# Substitutions in an antibody Fv against a LysR family regulator

The target is a LysR family transcriptional regulator from Arcobacteraceae, possibly a single domain: MDSNLLKVFVEVANEKSISKGALNLGFAQSNVTSRIQQLEKSLGVSLFHRVPKGVILTTEGEKLYSYAVKIVKKLNLQIMKCKI

The starting Fv: VH: EVQLQQSGTVLARPGTSVKMSCKASGYTYTDYFIHWVKQRPGQGLEWIGSILMDDGPTNYKQKFKGKAKLTAVTSASTAYMEVNSLTNEDSAVYYCTRLLDDTLFAYWGQGTLVTVSA VL: DIQMTQTTSSLSASLGDRVTIGCRASQDIYNLLNWYQQKPDGAVRLLIYYADNLHSGVPSRFSGSGSGTHFSLTISNLEQEDIGTYFCHQSYSALTTFGSGTKLEIK

Predicted starting complex, target first:
């Protein structure tokens, strides 16, 4: 599981939008789509439902989100410790 | 079927501005970018910038910052581009496009020809 | 900005030929490279996405390959309708860019 895929997933989930997540990450929208597809393939589940104004989490997406937020937060704290 | 319909040919004088439009139809999903692409006669495609149709954030290629202005009216599914301080170098066909997106489709407008002459 | 280089600006080939068009990126873009075709009338369509995926409705004689910084588009069994200009396009960065294009002509 690539931690960069989890960061992308969390950003899209927080924004409820692949496009807005892509803006915040500095990626093309299709790059973010590709990363979400990689994550979904590795887990064997769909993580988002498409809706008219963006995306919402599936049940599986909600489960992953609760773990992913914690993992991303812990990685950011570890990075801060290593820089000191 | 998704269609991008662009406004018609413009004949303009140097030093003036032009505003062209791109109307998207056949699609109800609003979380997408409209990209703008310039093509001078006999030349390649040059990306200008993009606008998110849902709430209007923009990205620009550096050389077009201050030269091109992207706006949108989400309720009308219409994006606009204004090019100011026109010179001969601005004579081109301008495309609007939905480049490859999360639906794995891409759509291109027919292009707007802008001719700048004294 | 990520520079996309197509060193061949034009190609002439015969019907039935196999043609290969190259594209290089100035940095690693993984597989986030797409190919667009522009017909002589100016109409543009997507051919290949993510380096090697054939877009819906595109003839199977088109194929793509490559990753990282080196990519190619191949047209097998060239047909008259394949006349046009072929552009690579990186969709890695939000500041997306096109190659300069390769014009394909039938001799």
């Amino acid at each position: 599981m690539d931690s960069n895929l989890l960061k992308v997933f969390v950003e899209v989930a927080n924004e409820k939008s692949i496009s807005k997540g892509a803006l915040n990450l500095g990626f093309a929208q299709s790059n973010v789509t590709s990363r979400i597809q990689q994550l979904e393939k590795s887990l064997g589940v769909s993580l988002f439902h498409r809706v008219p104004k963006g995306v919402i989490l599936t049940t599986e997406g909600e489960k992953l989100y609760s773990y992913a937020v914690k993992i991303v937060k812990k990685l950011n704290l570890q990075i801060m410790k290593c820089k000191i | 079927e998704v269609q991008l319909q662009q406004s018609g040919t413009v004949l303009a004088r140097p030093g003036t501005s032009v505003k062209m439009s791109c109307k998207a139809s056949g699609y109800t999903y609003t979380d997408y970018f409209i990209h703008w692409v310039k093509q001078r006669p006999g030349q390649g495609l040059e990306w200008i910038g993009s606008i998110l149709m849902d709430d209007g954030p923009t990205n620009y290629k550096q050389k077009f910052k201050g030269k091109a202005k992207l706006t949108a009216v989400t309720s009308a599914s219409t994006a606009y581009m204004e090019v100011n301080s026109l010179t001969n170098e601005d004579s081109a066909v301008y495309y609007c496009t939905r480049l490859l997106d999360d639906t794995l489709f891409a759509y291109w407008g027919q292009g707007t020809l802008v001719t700048v002459s004294a | 900005d990520i520079q996309m280089t197509q060193t061949t600006s034009s190609l002439s080939a015969s019907l039935g030929d196999r043609v290969t068009i190259g594209c290089r990126a100035s940095q690693d873009i993984y597989n986030l490279l797409n190919w667009y075709q522009q017909k002589p009338d100016g109409a543009v369509r997507l051919l290949i996405y993510y380096a090697d995926n054939l877009h819906s409705g595109v003839p199977s004689r088109f194929s793509g390959s490559g990753s990282g910084t080196h990519f190619s588009l191949t047209i097998s069994n060239l047909e008259q309708e394949d006349i046009g200009t072929y552009f690579c396009h990186q969709s890695y960065s939000a500041l997306t860019t096109f190659g300069s294009g390769t014009k394909l002509e039938i001799k």

The target site spans helical residues from I18 to Q37, loop residues including G26 to A28 and P52 to G54, and R50 on a strand. Antibody residues are labelled heavy or light, and numbering is sequential along each chain. All structures and binding outcomes here are predictions, not measurements. Each mutant is built on and compared with the reference, the best design so far.

## Mutant 1

Light S91->D replaces a CDR-L3 serine that hydrogen bonds to target S30. The result is a predicted gain, and this mutant becomes the reference.

The aspartate keeps the bond and nestles against target A28 and S30. Light Y50 adds a hydrogen bond to the target S34 backbone, while heavy D102 stops packing against target Q29. A carboxylate plausibly accepts a hydrogen bond better than serine and fills more space.

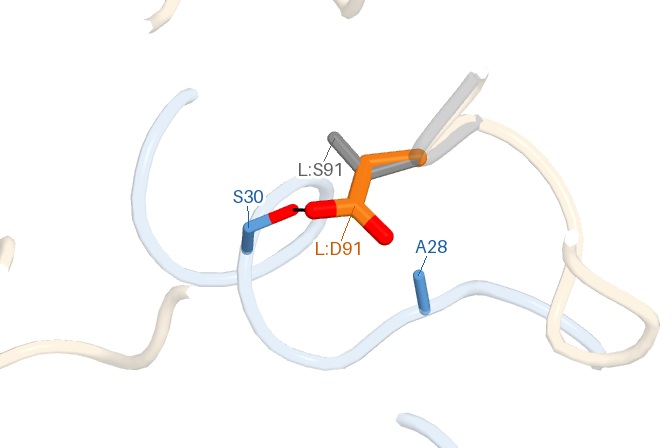
Light S91->D beside target A28 and S30, with the old side chain gray, the new one orange and target residues blue. Dashes in these pictures mark polar contacts in a single prediction; a bond that most other predictions lack is treated as absent in the text.

## Mutant 2

Heavy D54->Y changes a salt-bridge partner of target K20. Light D91->L, Y92->W and A94->L alter residues lining target G26 to N31. Predicted affinity falls sharply.

Light W92 and L94 reach target R35 and L23, respectively, but heavy Y54 has no stable contact and light L91 loses the S30 hydrogen bond. The added bulk probably cannot repay the lost polar pairings.

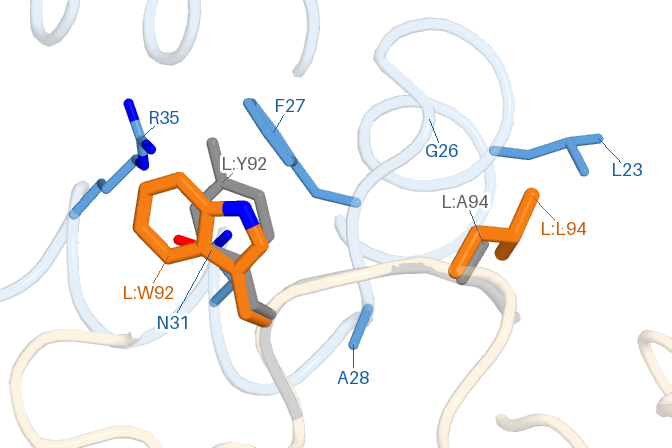
Light Y92->W and A94->L with target L23, G26 to A28, N31 and R35.

## Mutant 3

Light S93->D alters a residue that only grazes target G26, F27 and A28. It is predicted to be neutral and is not kept.

The aspartate stays equally peripheral, which likely explains the tolerance, although light A94 loses contact with target F27.

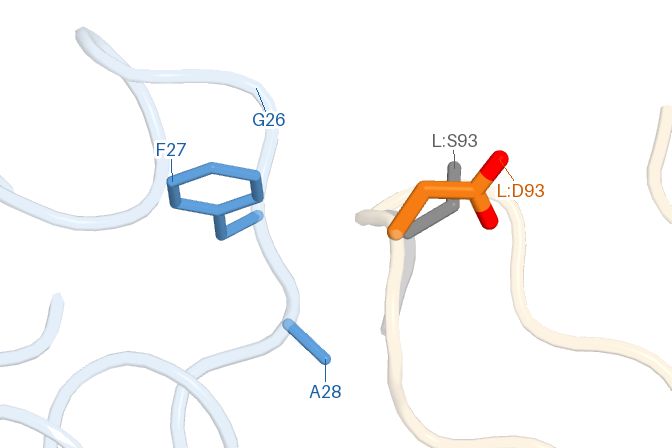
Light S93->D near target G26, F27 and A28.

## Mutant 4

Heavy Y29->D, Y32->I and F33->W accompany light Y50->K. Heavy Y29 rests against target R50 to P52, heavy Y32 skims S19, and heavy F33 covers S19, L23 and Q29. Light Y50 hydrogen bonds to the target backbone at S30 and S34. The combination is computed to be unfavorable.

Light K50 trades those bonds for one to target Q37, heavy D29 scarcely reaches P52, and heavy W33 leaves S19. Any of these losses could contribute.

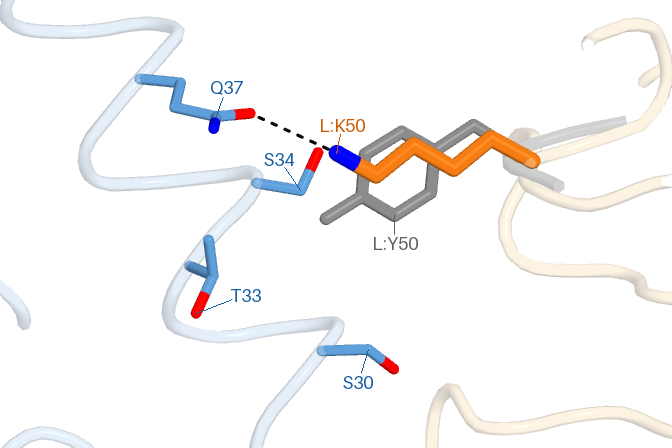
Light Y50->K with target S30, T33, S34 and Q37.

## Mutant 5

The substitutions are heavy Y29->F, L100->A and D102->N, plus light Y50->R. Both tyrosines sit as before. In CDR-H3, heavy L100 touches target S30, and heavy D102 contacts I18 and T33 and salt-bridges R50. A large predicted loss follows.

The complex cannot be placed reliably, so new contacts are unknown. Removing an acid and adding an arginine may suit this rather basic site poorly.

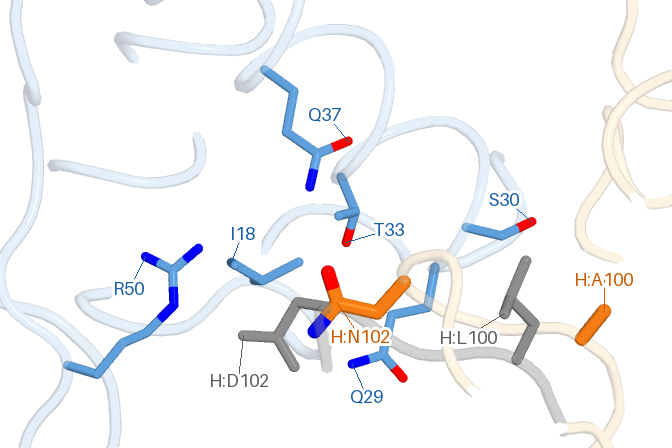
Heavy D102->N and L100->A with target I18, Q29, S30, T33, Q37 and R50.

## Mutant 6

Heavy Y29->D, D31->T, L100->G and L104->E come together. Heavy D31 hydrogen bonds to target S17 and S19, heavy Y29 and L100 sit as before, and heavy L104 brushes Q37. The predicted effect is strongly negative.

No dependable binding geometry emerges. Disrupting the heavy D31 hydrogen bonds is a plausible cause, but it is not isolated.

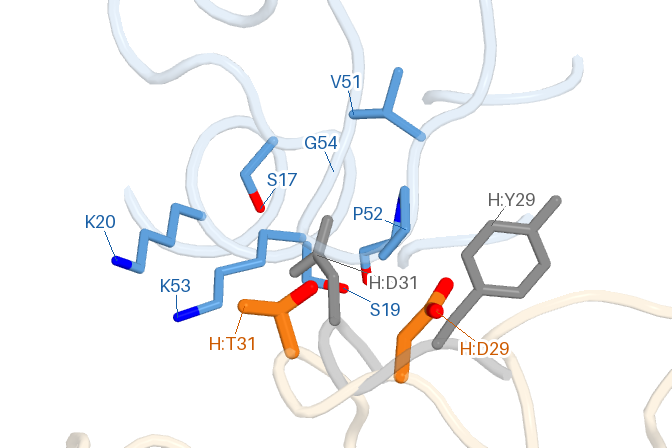
Heavy D31->T and Y29->D with target S17, S19, K20 and V51 to G54.

## Mutant 7

Heavy T103->D and L104->G change marginal neighbors of target R50 and Q37. Light H55->Q changes a residue with no stable contact, and light D91->S restores the serine beside target S30. The set is predicted to be highly deleterious.

The binding mode becomes uncertain. The reversion presumably surrenders the earlier gain, and glycine may loosen CDR-H3.

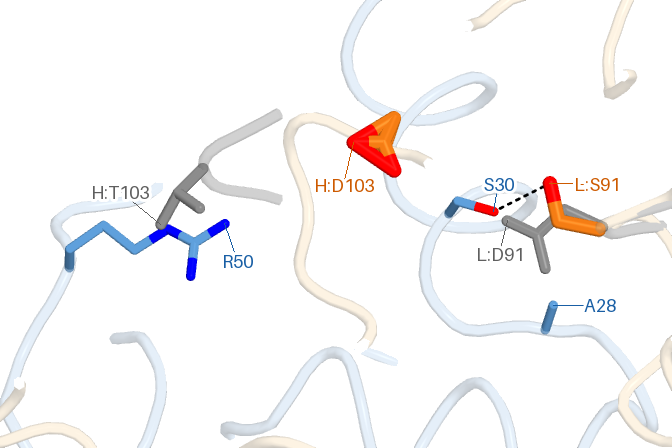
Light D91->S and heavy T103->D with target A28, S30 and R50.

## Mutant 8

Heavy T30->V replaces a residue whose backbone hydrogen bonds to that of target P52. Predicted affinity holds level, and the reference stays.

The similarly shaped valine keeps this bond and leans against target K53, so the hydroxyl appears dispensable.

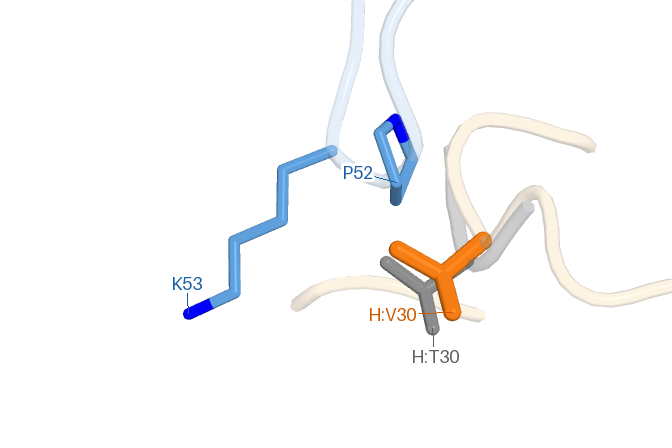
Heavy T30->V beside target P52 and K53.

## Mutant 9

Heavy L100->M, D102->G and L104->Q join light L32->P. The heavy residues face target S30, R50 and Q37, respectively, and light L32 touches target N31. Binding is computed to be far less favorable.

The modelled placement is too doubtful to assign contacts. Glycine cannot pair with target R50, and proline may distort CDR-L1.

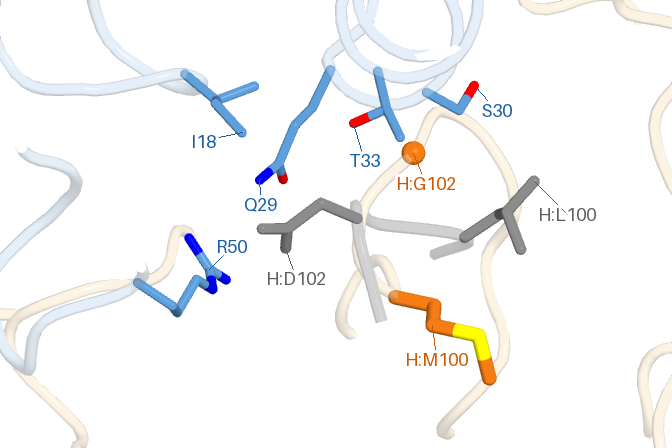
Heavy D102->G and L100->M, laid onto the reference pose, with target I18, Q29, S30, T33 and R50.

## Mutant 10

Heavy Y29->F, D54->L and D102->S combine with the peripheral light S93->D. The tyrosine lies along target R50 to P52, and the heavy aspartates salt-bridge K20 and R50. There is little predicted change, and nothing is carried forward.

Heavy F29 preserves the ring's contacts, heavy L54 lies against target K20 and K53, and heavy S102 hydrogen bonds to R50. These replacements may compensate for the lost salt bridges.

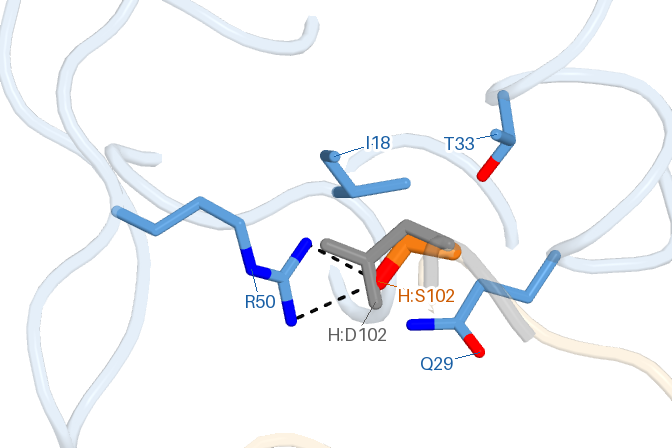
Heavy D102->S with target I18, Q29, T33 and R50.

## Mutant 11

Heavy F33->E replaces the ring covering target S19, L23 and Q29. Predicted affinity drops steeply.

This substitution alone leaves the complex without a trustworthy pose. The likely cost is lost aromatic packing and a charge forced against the nonpolar target L23.

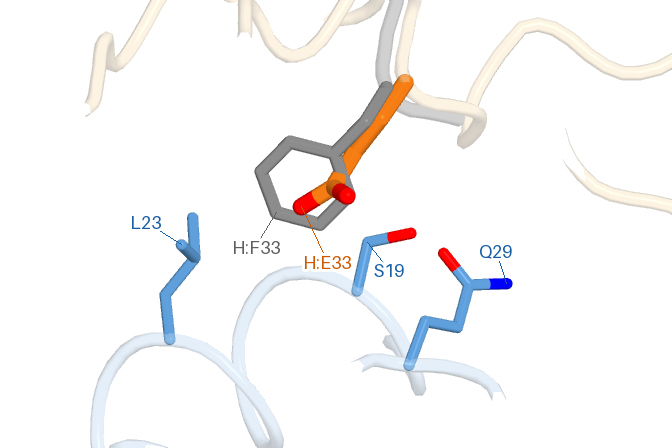
Heavy F33->E with target S19, L23 and Q29.

## Mutant 12

Heavy Y29->N and T30->V alter residues along target R50 to P52. They come with heavy F105->Q, which has no stable target contact, and the peripheral light S93->D. The predicted effect is positive, and all four enter the new reference.

Heavy N29 touches only target P52, and heavy V30 meets K53 but loses the backbone bond. The other two stay at or beyond the edge. These contacts do not explain the gain. Heavy T30->V and light S93->D were each neutral alone, suggesting the other substitutions or the combination matter.

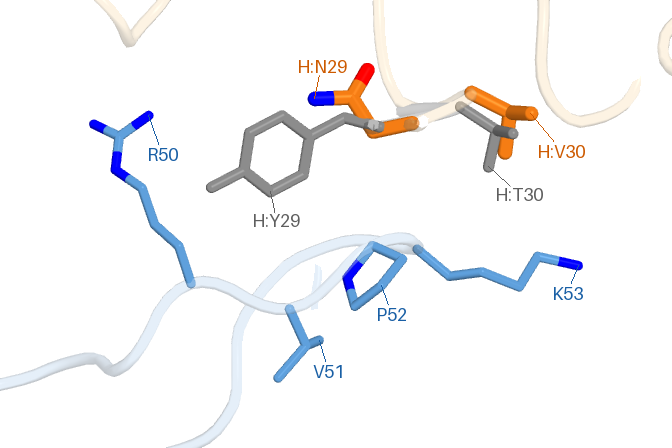
Heavy Y29->N and T30->V with target R50, V51, P52 and K53.

## Mutant 13

Heavy N29->S, Y32->L, F33->Y and P57->Q change residues beside target P52, S19, the S19/L23/Q29 patch and L23, respectively. The set is predicted to be neutral and is not adopted.

Heavy S29 and Y33 hydrogen bond to the target backbone at P52 and S19, though heavy Y33 loses L23. Heavy Q57 keeps its L23 contact. The new bonds may merely offset lost packing and displaced water.

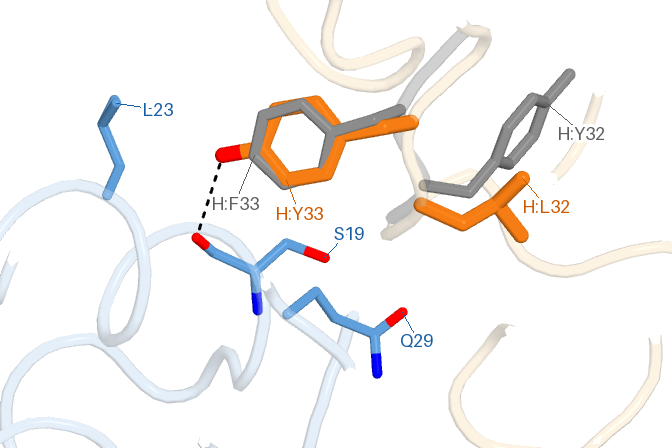
Heavy F33->Y and Y32->L with target S19, L23 and Q29.

## Mutant 14

Heavy P57->I replaces a CDR-H2 proline resting against target L23. The computed effect is negligible, so the reference stands.

Isoleucine makes the same contact, suggesting that proline's rigidity is not required.

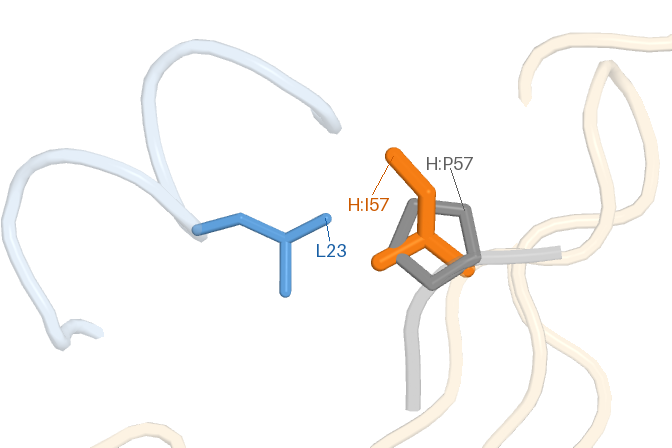
Heavy P57->I beside target L23.

## Mutant 15

Heavy Y32->H and light N31->L and D93->W replace glancing neighbors of target S19, S34 and G26 to A28. Light A94->L enlarges a residue backbone-bonded to target G26. The outcome is a predicted loss.

Light W93 reaches target F27, and light L94 reaches L23 and F27. However, heavy F33 loses target L23, light D91 loses A28, and light Y50 loses its S34 hydrogen bond. The bulk may displace better contacts.

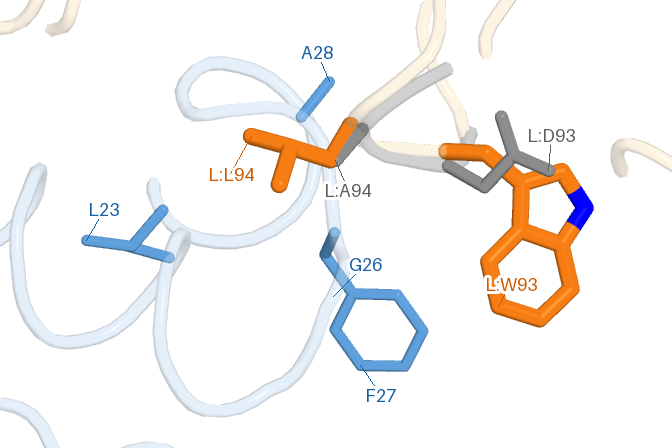
Light A94->L and D93->W with target L23, G26, F27 and A28.

## Mutant 16

Light D91->L replaces the aspartate that touches target A28 and hydrogen bonds to S30. It is predicted to be deleterious and is dropped.

Leucine still touches target S30, but loses that bond and the A28 contact, while the bond from light Y50 to target S34 disappears. Since leucine and aspartate are similar in shape, the carboxylate probably matters more than size.

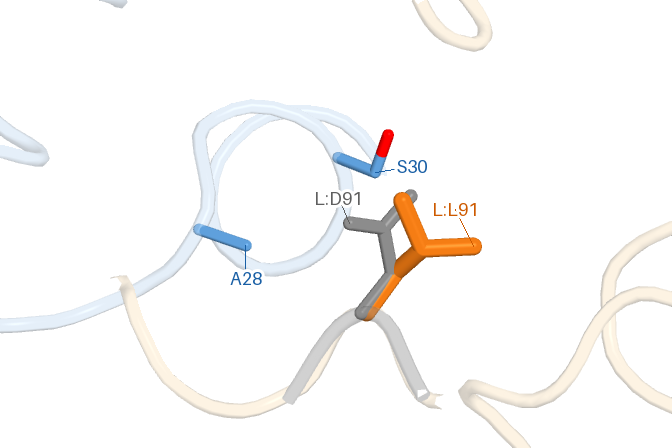
Light D91->L beside target A28 and S30.

## The final design

Mutant 12 is the best overall, carrying heavy Y29->N, T30->V and F105->Q with light S91->D and S93->D. Its predicted gain over the start is large, and its modelled interface is moderately confident.

Its sequence: VH: EVQLQQSGTVLARPGTSVKMSCKASGYTNVDYFIHWVKQRPGQGLEWIGSILMDDGPTNYKQKFKGKAKLTAVTSASTAYMEVNSLTNEDSAVYYCTRLLDDTLQAYWGQGTLVTVSA VL: DIQMTQTTSSLSASLGDRVTIGCRASQDIYNLLNWYQQKPDGAVRLLIYYADNLHSGVPSRFSGSGSGTHFSLTISNLEQEDIGTYFCHQDYDALTTFGSGTKLEIK

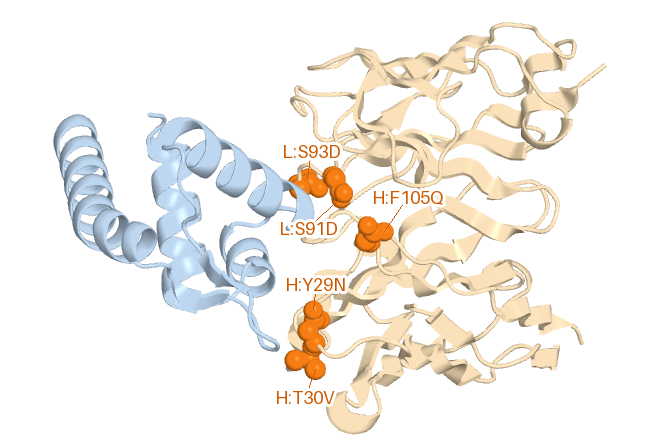
The final complex, with the target pale blue, the binder pale orange and side chains that differ from the start as orange spheres.

## What the target wants

The predictions most clearly favor aspartate at light 91, facing target S30, and an aromatic ring at heavy 33, over target S19, L23 and Q29.

With evidence only from combined substitutions, they also favor keeping heavy D31 for target S17 and S19, and light Y50 for the target backbone at S30 and S34. Heavy D54, D55 and D102 pair with target K20, K53 and R50, although leucine at heavy 54 and serine at heavy 102 are tolerated together. Light Y92 and A94 hold the target's G26 to A28 loop through backbone hydrogen bonds. Heavy 29, 30 and 57 and light 93 accept more variety.

The predictions disfavor glutamate at heavy 33 and leucine at light 91. Less certainly, they argue against glycine in CDR-H3, basic residues at light 50 and bulky additions to CDR-L3.